The target is the sigma factor-binding protein Crl from Celerinatantimonas: MSTNWPSHGRLISRFNSLGPYLRKPLSSEKEYFFDCLSECANTRLEPEKREFYGWWLKLNVTEQGCFEYQYWYGFFDQQGNWSEQDIPEQYDESVKKTLLDFYAKLAQETQELEIELLPSPSLDISQVLAA

The starting design is a 65-residue minibinder: LPLDVRYAWAKREAKEEIEEELKGINIKIESLRAKLAPSGLIRVLVRVLNKDTGEISEYILYINV

A model of the two together, with the target as the first chain:
């Protein structure tokens, strides 16, 4: 890591400013974890018992000094666990919009930091995001 | 954050904290129950099974989300 690379604490601060996405306990100097609880699966349940469709995203620090992102769509259950799932048709566009909104903020932030943001090689080309 | 999202995040944070604190013990999280405390924090009751002994323990955490 070069001496111009932002500290973990600075990156945490900058990423926190994008909105309520960053999960600090799941993040490290090499990997930053974000998620979004985009749509409630059953609003008839009491708020305390609700579960959500959404996404999570991992941002990896490469040896070359870039960020690589990979993401998944899924379901956040009452036990606090993500599981990968297709998003029901009624929520599909809304959930994708929340991810694209976040990506736009992330891309702008990484541009301001002068750090390149790349799709992970593990992403299918159809999954590459565009702001 | 909407209250239902705050509950979900608080449960996840409470679960993660308990799992780290009890790392090395063979546990299962049996339940997570959340409510809004008068302070504005989210109070999470965590019931934990020790899978080796069958003992159930309860922990209360106050999470700021």
């Amino acid at each position: 890591m070069s001496t111009n690379w932002p500290s973990h604490g600075r990156l945490i601060s900058r990423f926190n400013s994008l909105g309520p996405y960053l999960r600090k306990p799941l993040s490290s100097e090499k990997e930053y974890f974000f998620d979004c609880l985009s749509e409630c699966a059953n609003t008839r349940l009491e708020p305390e018992k609700r579960e959500f469709y959404g996404w999570w995203l991992k941002l990896n620090v490469t040896e070359q000094g870039c960020f690589e992102y990979q993401y998944w769509y899924g379901f956040f259950d009452q036990q606090g666990n993500w599981s990968e799932q297709d998003i029901p048709e009624q929520y599909d566009e809304s959930v994708k919009k929340t991810l694209l909104d976040f990506y736009a903020k992330l891309a702008q932030e990484t541009q301001e930091l002068e750090i390149e943001l790349l799709p992970s090689p593990s992403l299918d080309i159809s999954q590459v995001l565009a702001a | 954050l909407p209250l239902d999202v705050r509950y979900a995040w608080a449960k996840r944070e409470a679960k993660e904290e308990i799992e780290e604190e009890l790392k090395g013990i063979n546990i299962k999280i049996e339940s997570l129950r959340a409510k809004l405390a008068p302070s504005g924090l989210i109070r999470v009751l965590v019931r934990v099974l020790n899978k080796d002994t069958g003992e159930i323990s309860e922990y209360i955490l106050y999470i700021n989300v």

The site on Crl has a hydrophobic patch, formed by Leu37, Phe52 and Phe76. On one side lie Pro20, Arg23, Leu26 and Asp35, and on the other a largely charged segment from Pro47 to Arg50. The stretch from Gln78 to Asn81 offers hydrogen-bonding groups.

The binder lays its first helix across this surface, with Val5 and Ala8 against the patch. Its Asp4, Lys11 and Arg12 form salt bridges with target Arg50, Glu48 and Asp35, respectively, and its first strand adds contacts with target Glu48 and Gln79.

All structures and changes in binding described here are predictions, not measurements. Each step is compared with the parent sequence, the best design up to that point.

## Step 1: Arg12 and Glu13

Changing binder arginine 12 to glutamate and glutamate 13 to asparagine makes predicted binding much weaker. In the parent sequence, Arg12 pairs with target Asp35 and Glu13 with target Arg23, whereas the variant has no reliable placement on Crl. An acid facing Asp35 probably turns attraction into repulsion, although the effect of Asn13 cannot be separated out. Neither substitution is kept.

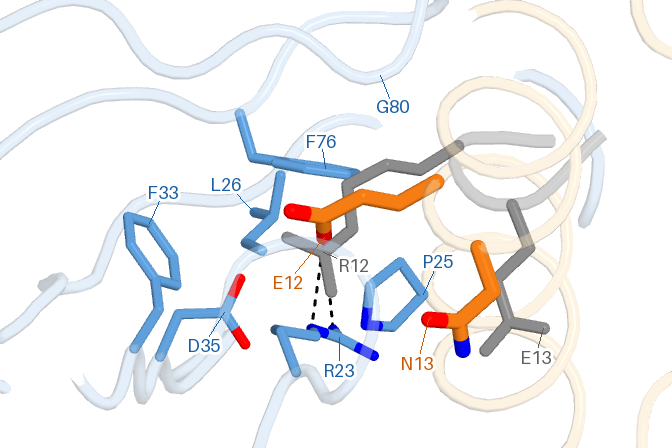
Arginine 12 to glutamate and glutamate 13 to asparagine near target Arg23, Asp35 and Phe76, with old side chains in gray, new ones in orange and target residues in blue. Here and below, any dashes link polar atoms that lie close in one sampled model; only those that persist from model to model count as bonds in the text.

## Step 2: Tyr7 and Lys15

Tyrosine 7 to lysine, combined with lysine 15 to leucine, is strongly disfavored by the calculation. Binder Tyr7 originally rests against target Pro47 and Glu48, while Lys15 hydrogen-bonds to target Asn81 and the Gln79 backbone. The variant sits differently, with Lys7 making no lasting contact and Leu15 only grazing target Cys66 and Leu118. A leucine side chain cannot donate hydrogen bonds, which may contribute to the shift. The parent sequence stands.

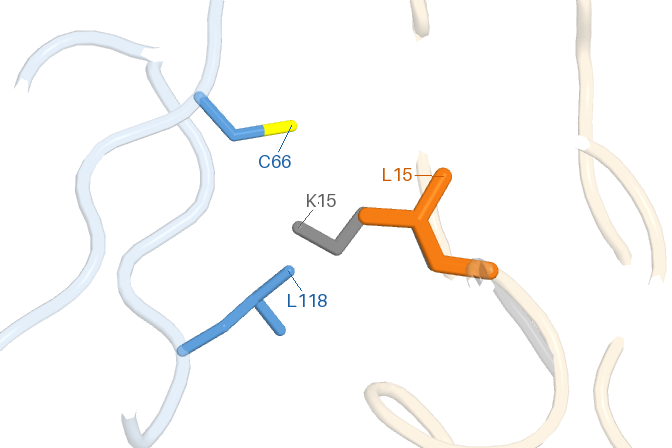
Lysine 15 to leucine near target Cys66 and Leu118, with the old binder laid onto the new pose.

## Step 3: Asp4 and Glu13

With aspartate 4 to glutamine and glutamate 13 to tryptophan, the design is far less likely to bind, by the model, and is discarded. Binder Asp4 normally fits against target Pro47, Arg50 and Phe52. Both substitutions remove an acid paired with a target arginine, Arg50 or Arg23, which could explain why no dependable complex emerges.

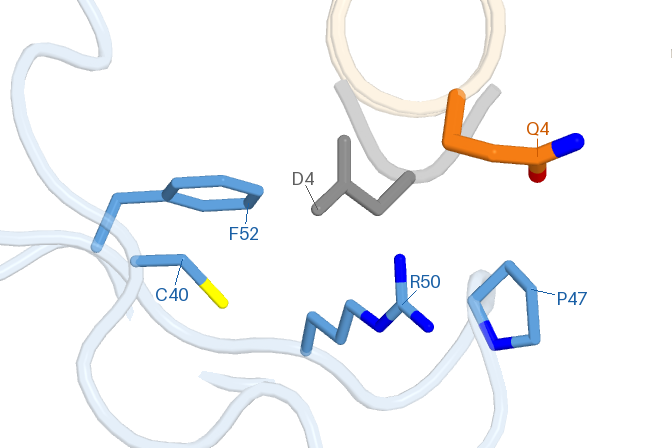
Aspartate 4 to glutamine beside target Pro47, Arg50 and Phe52.

## Step 4: Arg12

On its own, arginine 12 to aspartate underperforms badly in silico and is dropped. The binder's arginine lies along target Phe76 and reaches Asp35, despite the like charge of target Arg23 nearby. The variant's placement is uncertain, but a short acid would presumably lose that packing and repel Asp35. A change at this position alone is therefore enough to disrupt the modelled interface.

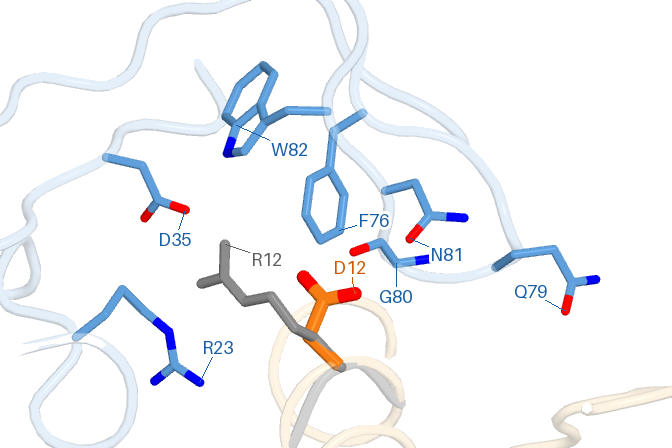
Arginine 12 to aspartate near target Arg23, Asp35 and Phe76, with the variant laid onto the earlier design's pose.

## Step 5: Ala8 and Ala34

Alanine 8 to arginine with alanine 34 to aspartate is expected to give a much weaker binder. Binder Ala8 sits against target Phe52 and Phe76, and Ala34 makes a backbone hydrogen bond to target Glu48. No convincing arrangement is found for the variant. Arginine may be too large and polar for the space by the rings, and aspartate may repel Glu48. Both alanines stay.

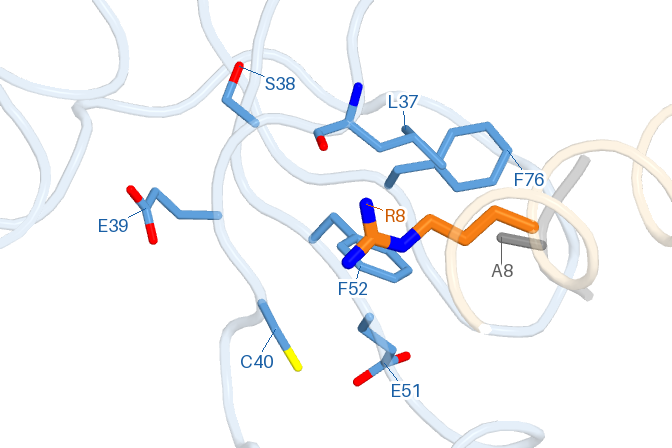
Alanine 8 to arginine near target Leu37, Phe52 and Phe76, with the variant superposed on the earlier design's pose.

## Step 6: Asp4 and Val5

The calculation heavily disfavors aspartate 4 to methionine together with valine 5 to alanine, and the pair is rejected. Methionine cannot replace the salt bridge to target Arg50, and alanine offers less surface than valine to target Leu37 and Phe52. Either loss might account for the lack of a well-defined complex.

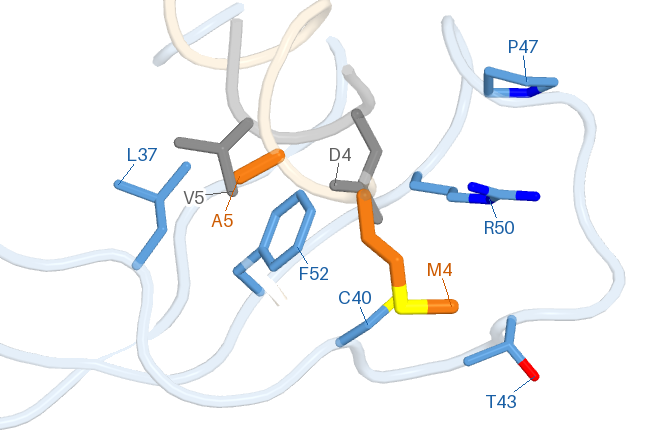
Aspartate 4 to methionine and valine 5 to alanine beside target Leu37, Arg50 and Phe52.

## Step 7: Glu13 and Ala34

After glutamate 13 to tyrosine and alanine 34 to serine, predicted binding is far weaker. Tyrosine removes the charge that pairs with target Arg23 and adds a bulky ring. Serine could in principle keep the backbone hydrogen bond to target Glu48, but the variant cannot be placed with confidence, so the cause remains open. The parent sequence is unchanged.

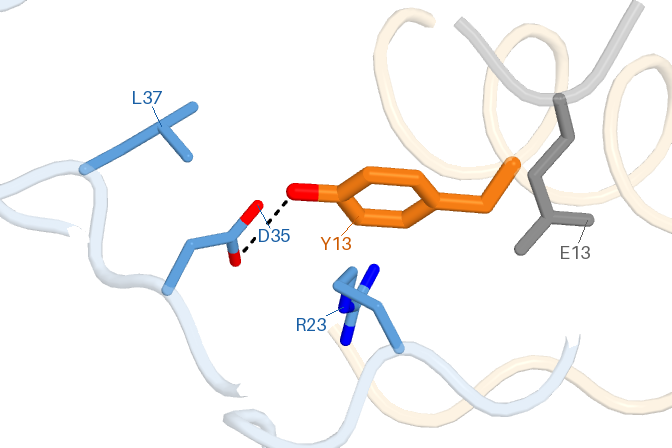
Glutamate 13 to tyrosine near target Arg23, Asp35 and Leu37.

## Step 8: Glu16

Glutamate 16 to leucine is favored by the calculation. Binder Glu16 forms a salt bridge with target Arg23 and lies against target Leu26, and leucine keeps only the latter contact. A nonpolar side chain probably suits Leu26 well enough to outweigh the lost ion pair. Leu16 is carried into the new parent sequence.

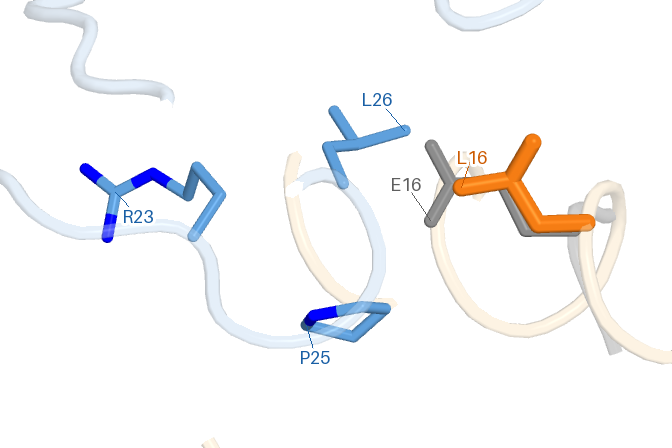
Glutamate 16 to leucine beside target Arg23, Pro25 and Leu26.

## Step 9: Asp4

Aspartate 4 to proline underperforms the new parent sequence in silico and is not kept. Proline still meets target Pro47 and Arg50, but loses the salt bridge and the contact with target Phe52. These losses are a plausible cause, and proline's constraint on the helix backbone may also matter.

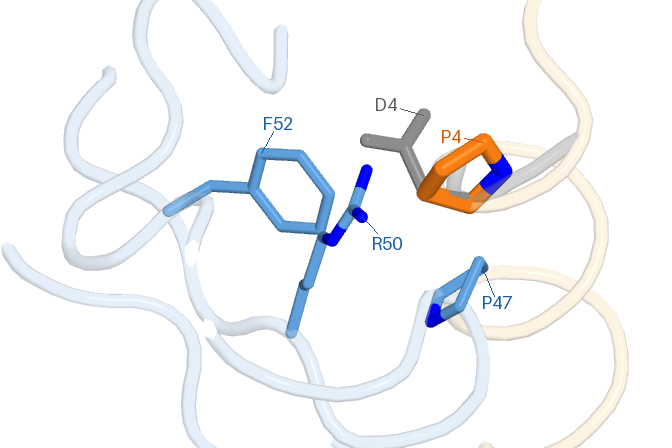
Aspartate 4 to proline beside target Pro47, Arg50 and Phe52.

## Step 10: Arg12

Arginine 12 to lysine leaves the design much less likely to bind, by the model. Lysine stays against target Phe76 and hydrogen-bonds to the Gly80 backbone, but no longer pairs with target Asp35 or touches Leu26. Binder Lys11 also loses its packing against target Glu48. Positive charge alone seems insufficient here, and the reach and broad guanidinium group of arginine may be needed. Arg12 is retained.

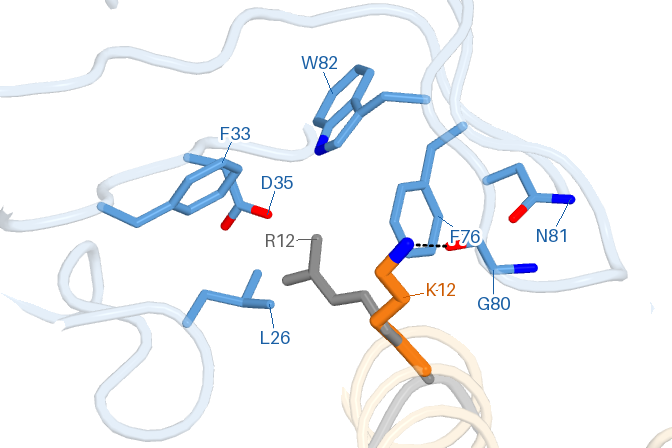
Arginine 12 to lysine among target Leu26, Asp35, Phe76 and Gly80.

## Step 11: Asp4

With aspartate 4 to phenylalanine, predicted binding is much weaker, and the parent sequence stands. The ring contacts target Pro47, Arg50 and Phe52, as aspartate does, but forms no salt bridge. Elsewhere, binder Val5 leaves target Leu37, and binder Lys15 loses its hydrogen bond to the target's Gln79 backbone. This suggests that the added bulk displaces the helix.

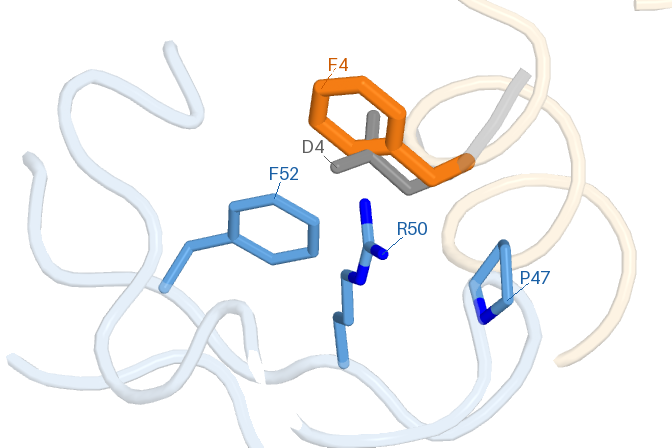
Aspartate 4 to phenylalanine beside target Pro47, Arg50 and Phe52.

## Step 12: Lys11 and Arg33

Lysine 11 to arginine plus arginine 33 to histidine is disfavored by the calculation and set aside. Both original binder residues form salt bridges with target Glu48. Arg11 instead hydrogen-bonds to the target backbone at Glu48, Arg50 and Gln78, while His33 has no persistent partner and binder Val5 loses target Leu37. The added hydrogen bonds apparently do not make up for the lost charge pairing and packing.

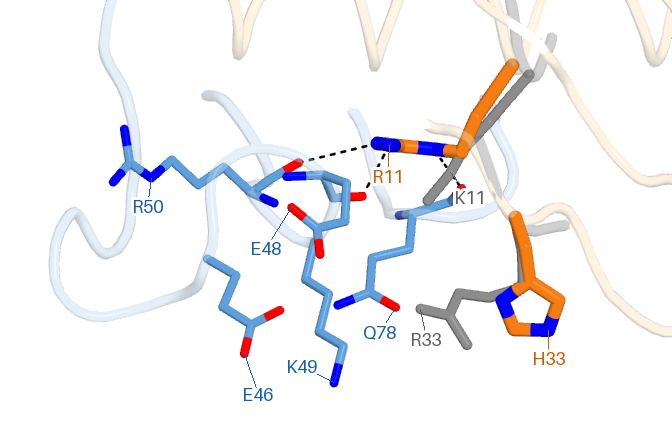
Lysine 11 to arginine and arginine 33 to histidine near target Glu48, Lys49, Arg50 and Gln78.

## Step 13: Trp9

Tryptophan 9 to isoleucine is expected to produce a stronger binder, and it joins Leu16 in the parent sequence. Tryptophan touches target Pro20, Arg23 and Leu37, whereas isoleucine reaches only Arg23. Binder Glu13 gains contact with target Pro25, and binder Lys11 loses its packing against target Glu48. A smaller side chain may let the helix settle differently, but the contacts do not clearly explain the gain.

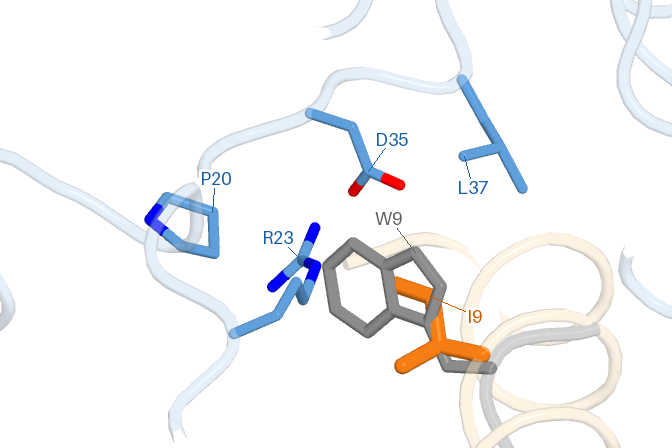
Tryptophan 9 to isoleucine near target Pro20, Arg23 and Leu37.

## Step 14: Asp4 and Lys11

Aspartate 4 to glutamine with lysine 11 to histidine underperforms by a wide margin in silico. The variant has no trustworthy bound structure. Glutamine lacks the charge that engages target Arg50, and histidine, shorter than lysine and mostly neutral, is probably a poor partner for target Glu48. The individual effects are unresolved, and neither substitution is adopted.

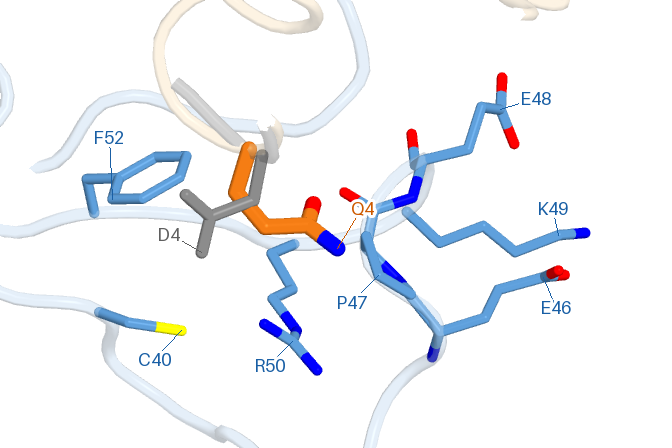
Aspartate 4 to glutamine near target Pro47, Arg50 and Phe52, with the variant laid onto the earlier design's pose.

## Step 15: Asp4 and Tyr7

Aspartate 4 to glutamate and tyrosine 7 to glycine together make binding far less likely, by the model, and are discarded. The binder's position becomes uncertain. Glutamate keeps the charge but may be too long for the space by target Arg50. Glycine removes the side chain covering target Pro47 and Glu48 and tends to destabilize helices, so either substitution could be responsible.

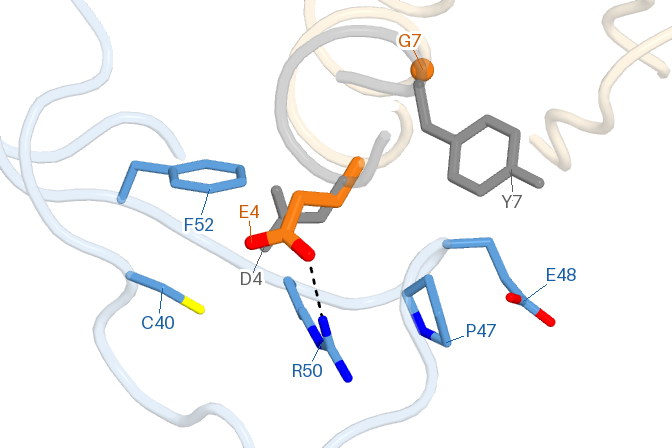
Aspartate 4 to glutamate and tyrosine 7 to glycine beside target Pro47, Glu48, Arg50 and Phe52.

## Step 16: Asp4

Aspartate 4 to serine leaves predicted binding about the same, so the parent sequence keeps Asp4. Serine contacts target Pro47 and Arg50, without the salt bridge or the contact with target Phe52. The ion pair thus appears dispensable in this background. Proline makes the same contacts in step 9 yet is disfavored, which suggests that a small polar residue suited to the start of a helix matters more than charge.

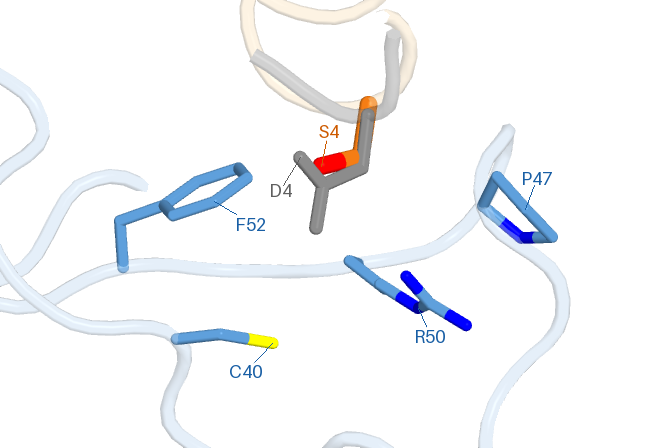
Aspartate 4 to serine beside target Pro47, Arg50 and Phe52.

## Step 17: Leu1 and Tyr7

Leucine 1 to serine with tyrosine 7 to leucine is neither favored nor disfavored by the calculation, and is not carried forward. Binder Ser1 only brushes target Pro20, against which Leu1 rests. Leu7 preserves the tyrosine's contacts with target Pro47 and Glu48, and binder Lys11 gains a hydrogen bond to the backbone of target Gln78. Position 7 may therefore need nonpolar surface more than an aromatic ring.

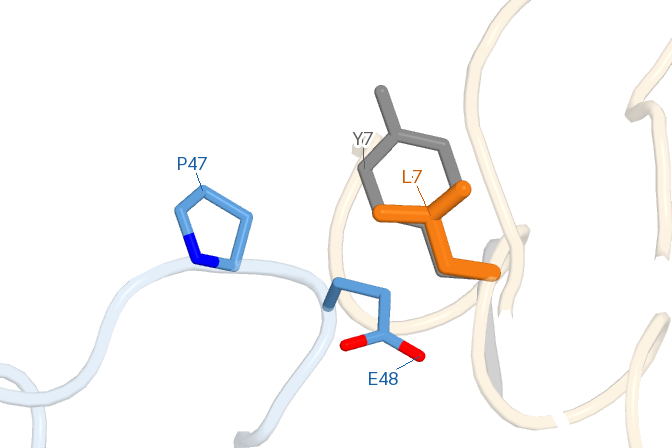
Tyrosine 7 to leucine beside target Pro47 and Glu48.

## Step 18: Glu13 and Arg43

Glutamate 13 to aspartate with arginine 43 to glutamate outperforms the parent sequence in silico, and both are kept. By this stage binder Glu13 lies against target Pro25 and no longer pairs with target Arg23, and the shorter Asp13 scarcely reaches Pro25. Position 43, on the binder's second strand, has no stable target contact before or after. Binder Lys11 regains its packing against target Glu48, but the contacts offer little further explanation, and neither substitution can be credited alone.

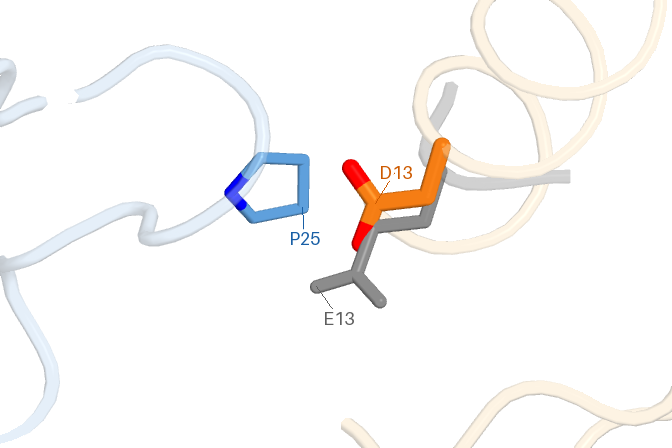
Glutamate 13 to aspartate beside target Pro25.

## The resulting design

The best design overall comes from step 18: LPLDVRYAIAKRDAKLEIEEELKGINIKIESLRAKLAPSGLIEVLVRVLNKDTGEISEYILYINV

It carries tryptophan 9 to isoleucine, glutamate 13 to aspartate, glutamate 16 to leucine and arginine 43 to glutamate. Its predicted binding is much stronger than that of the starting design, and its interface is modelled with confidence.

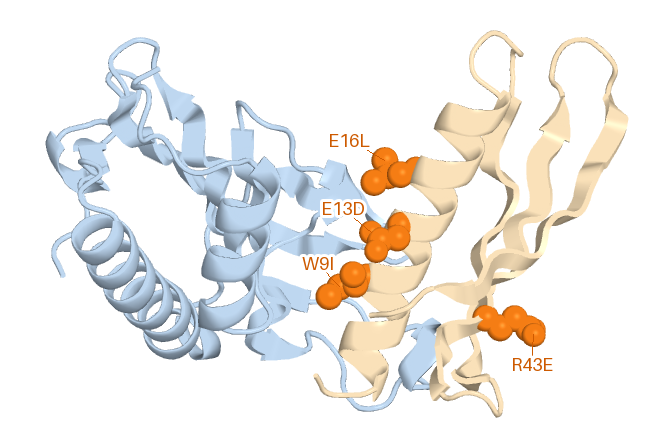
The whole final complex, with the target in pale blue, the binder in pale orange and the side chains that differ from the start as orange spheres.

## What Crl wants from a binder

The predictions favor a helix with compact nonpolar residues, Val5 and Ala8, over the target's Leu37, Phe52 and Phe76, surrounded by well-matched polar groups. The clearest preference is for arginine at binder position 12, which spans target Phe76 and Asp35 and cannot be replaced by lysine or aspartate. The favored designs also keep Lys11 and Arg33 on target Glu48, Ala34 bonded through its backbone to that same residue, and Lys15 at target Gln79 and Asn81. Support for these positions, as for 5 and 8, comes only from paired substitutions.

At binder position 4, the calculation prefers a small polar side chain, aspartate or serine, to proline or phenylalanine. Position 7 accepts tyrosine or leucine against target Pro47, position 16 does better with leucine than glutamate against target Leu26, and position 9 does better with isoleucine than tryptophan. Position 13 is acidic in every favored design, although its salt bridge does not persist. The predictions argue against an acid facing target Asp35 and against bulk at position 4. Less directly, they also argue against a large charged residue over the hydrophobic patch and against giving up the salt bridges to target Glu48.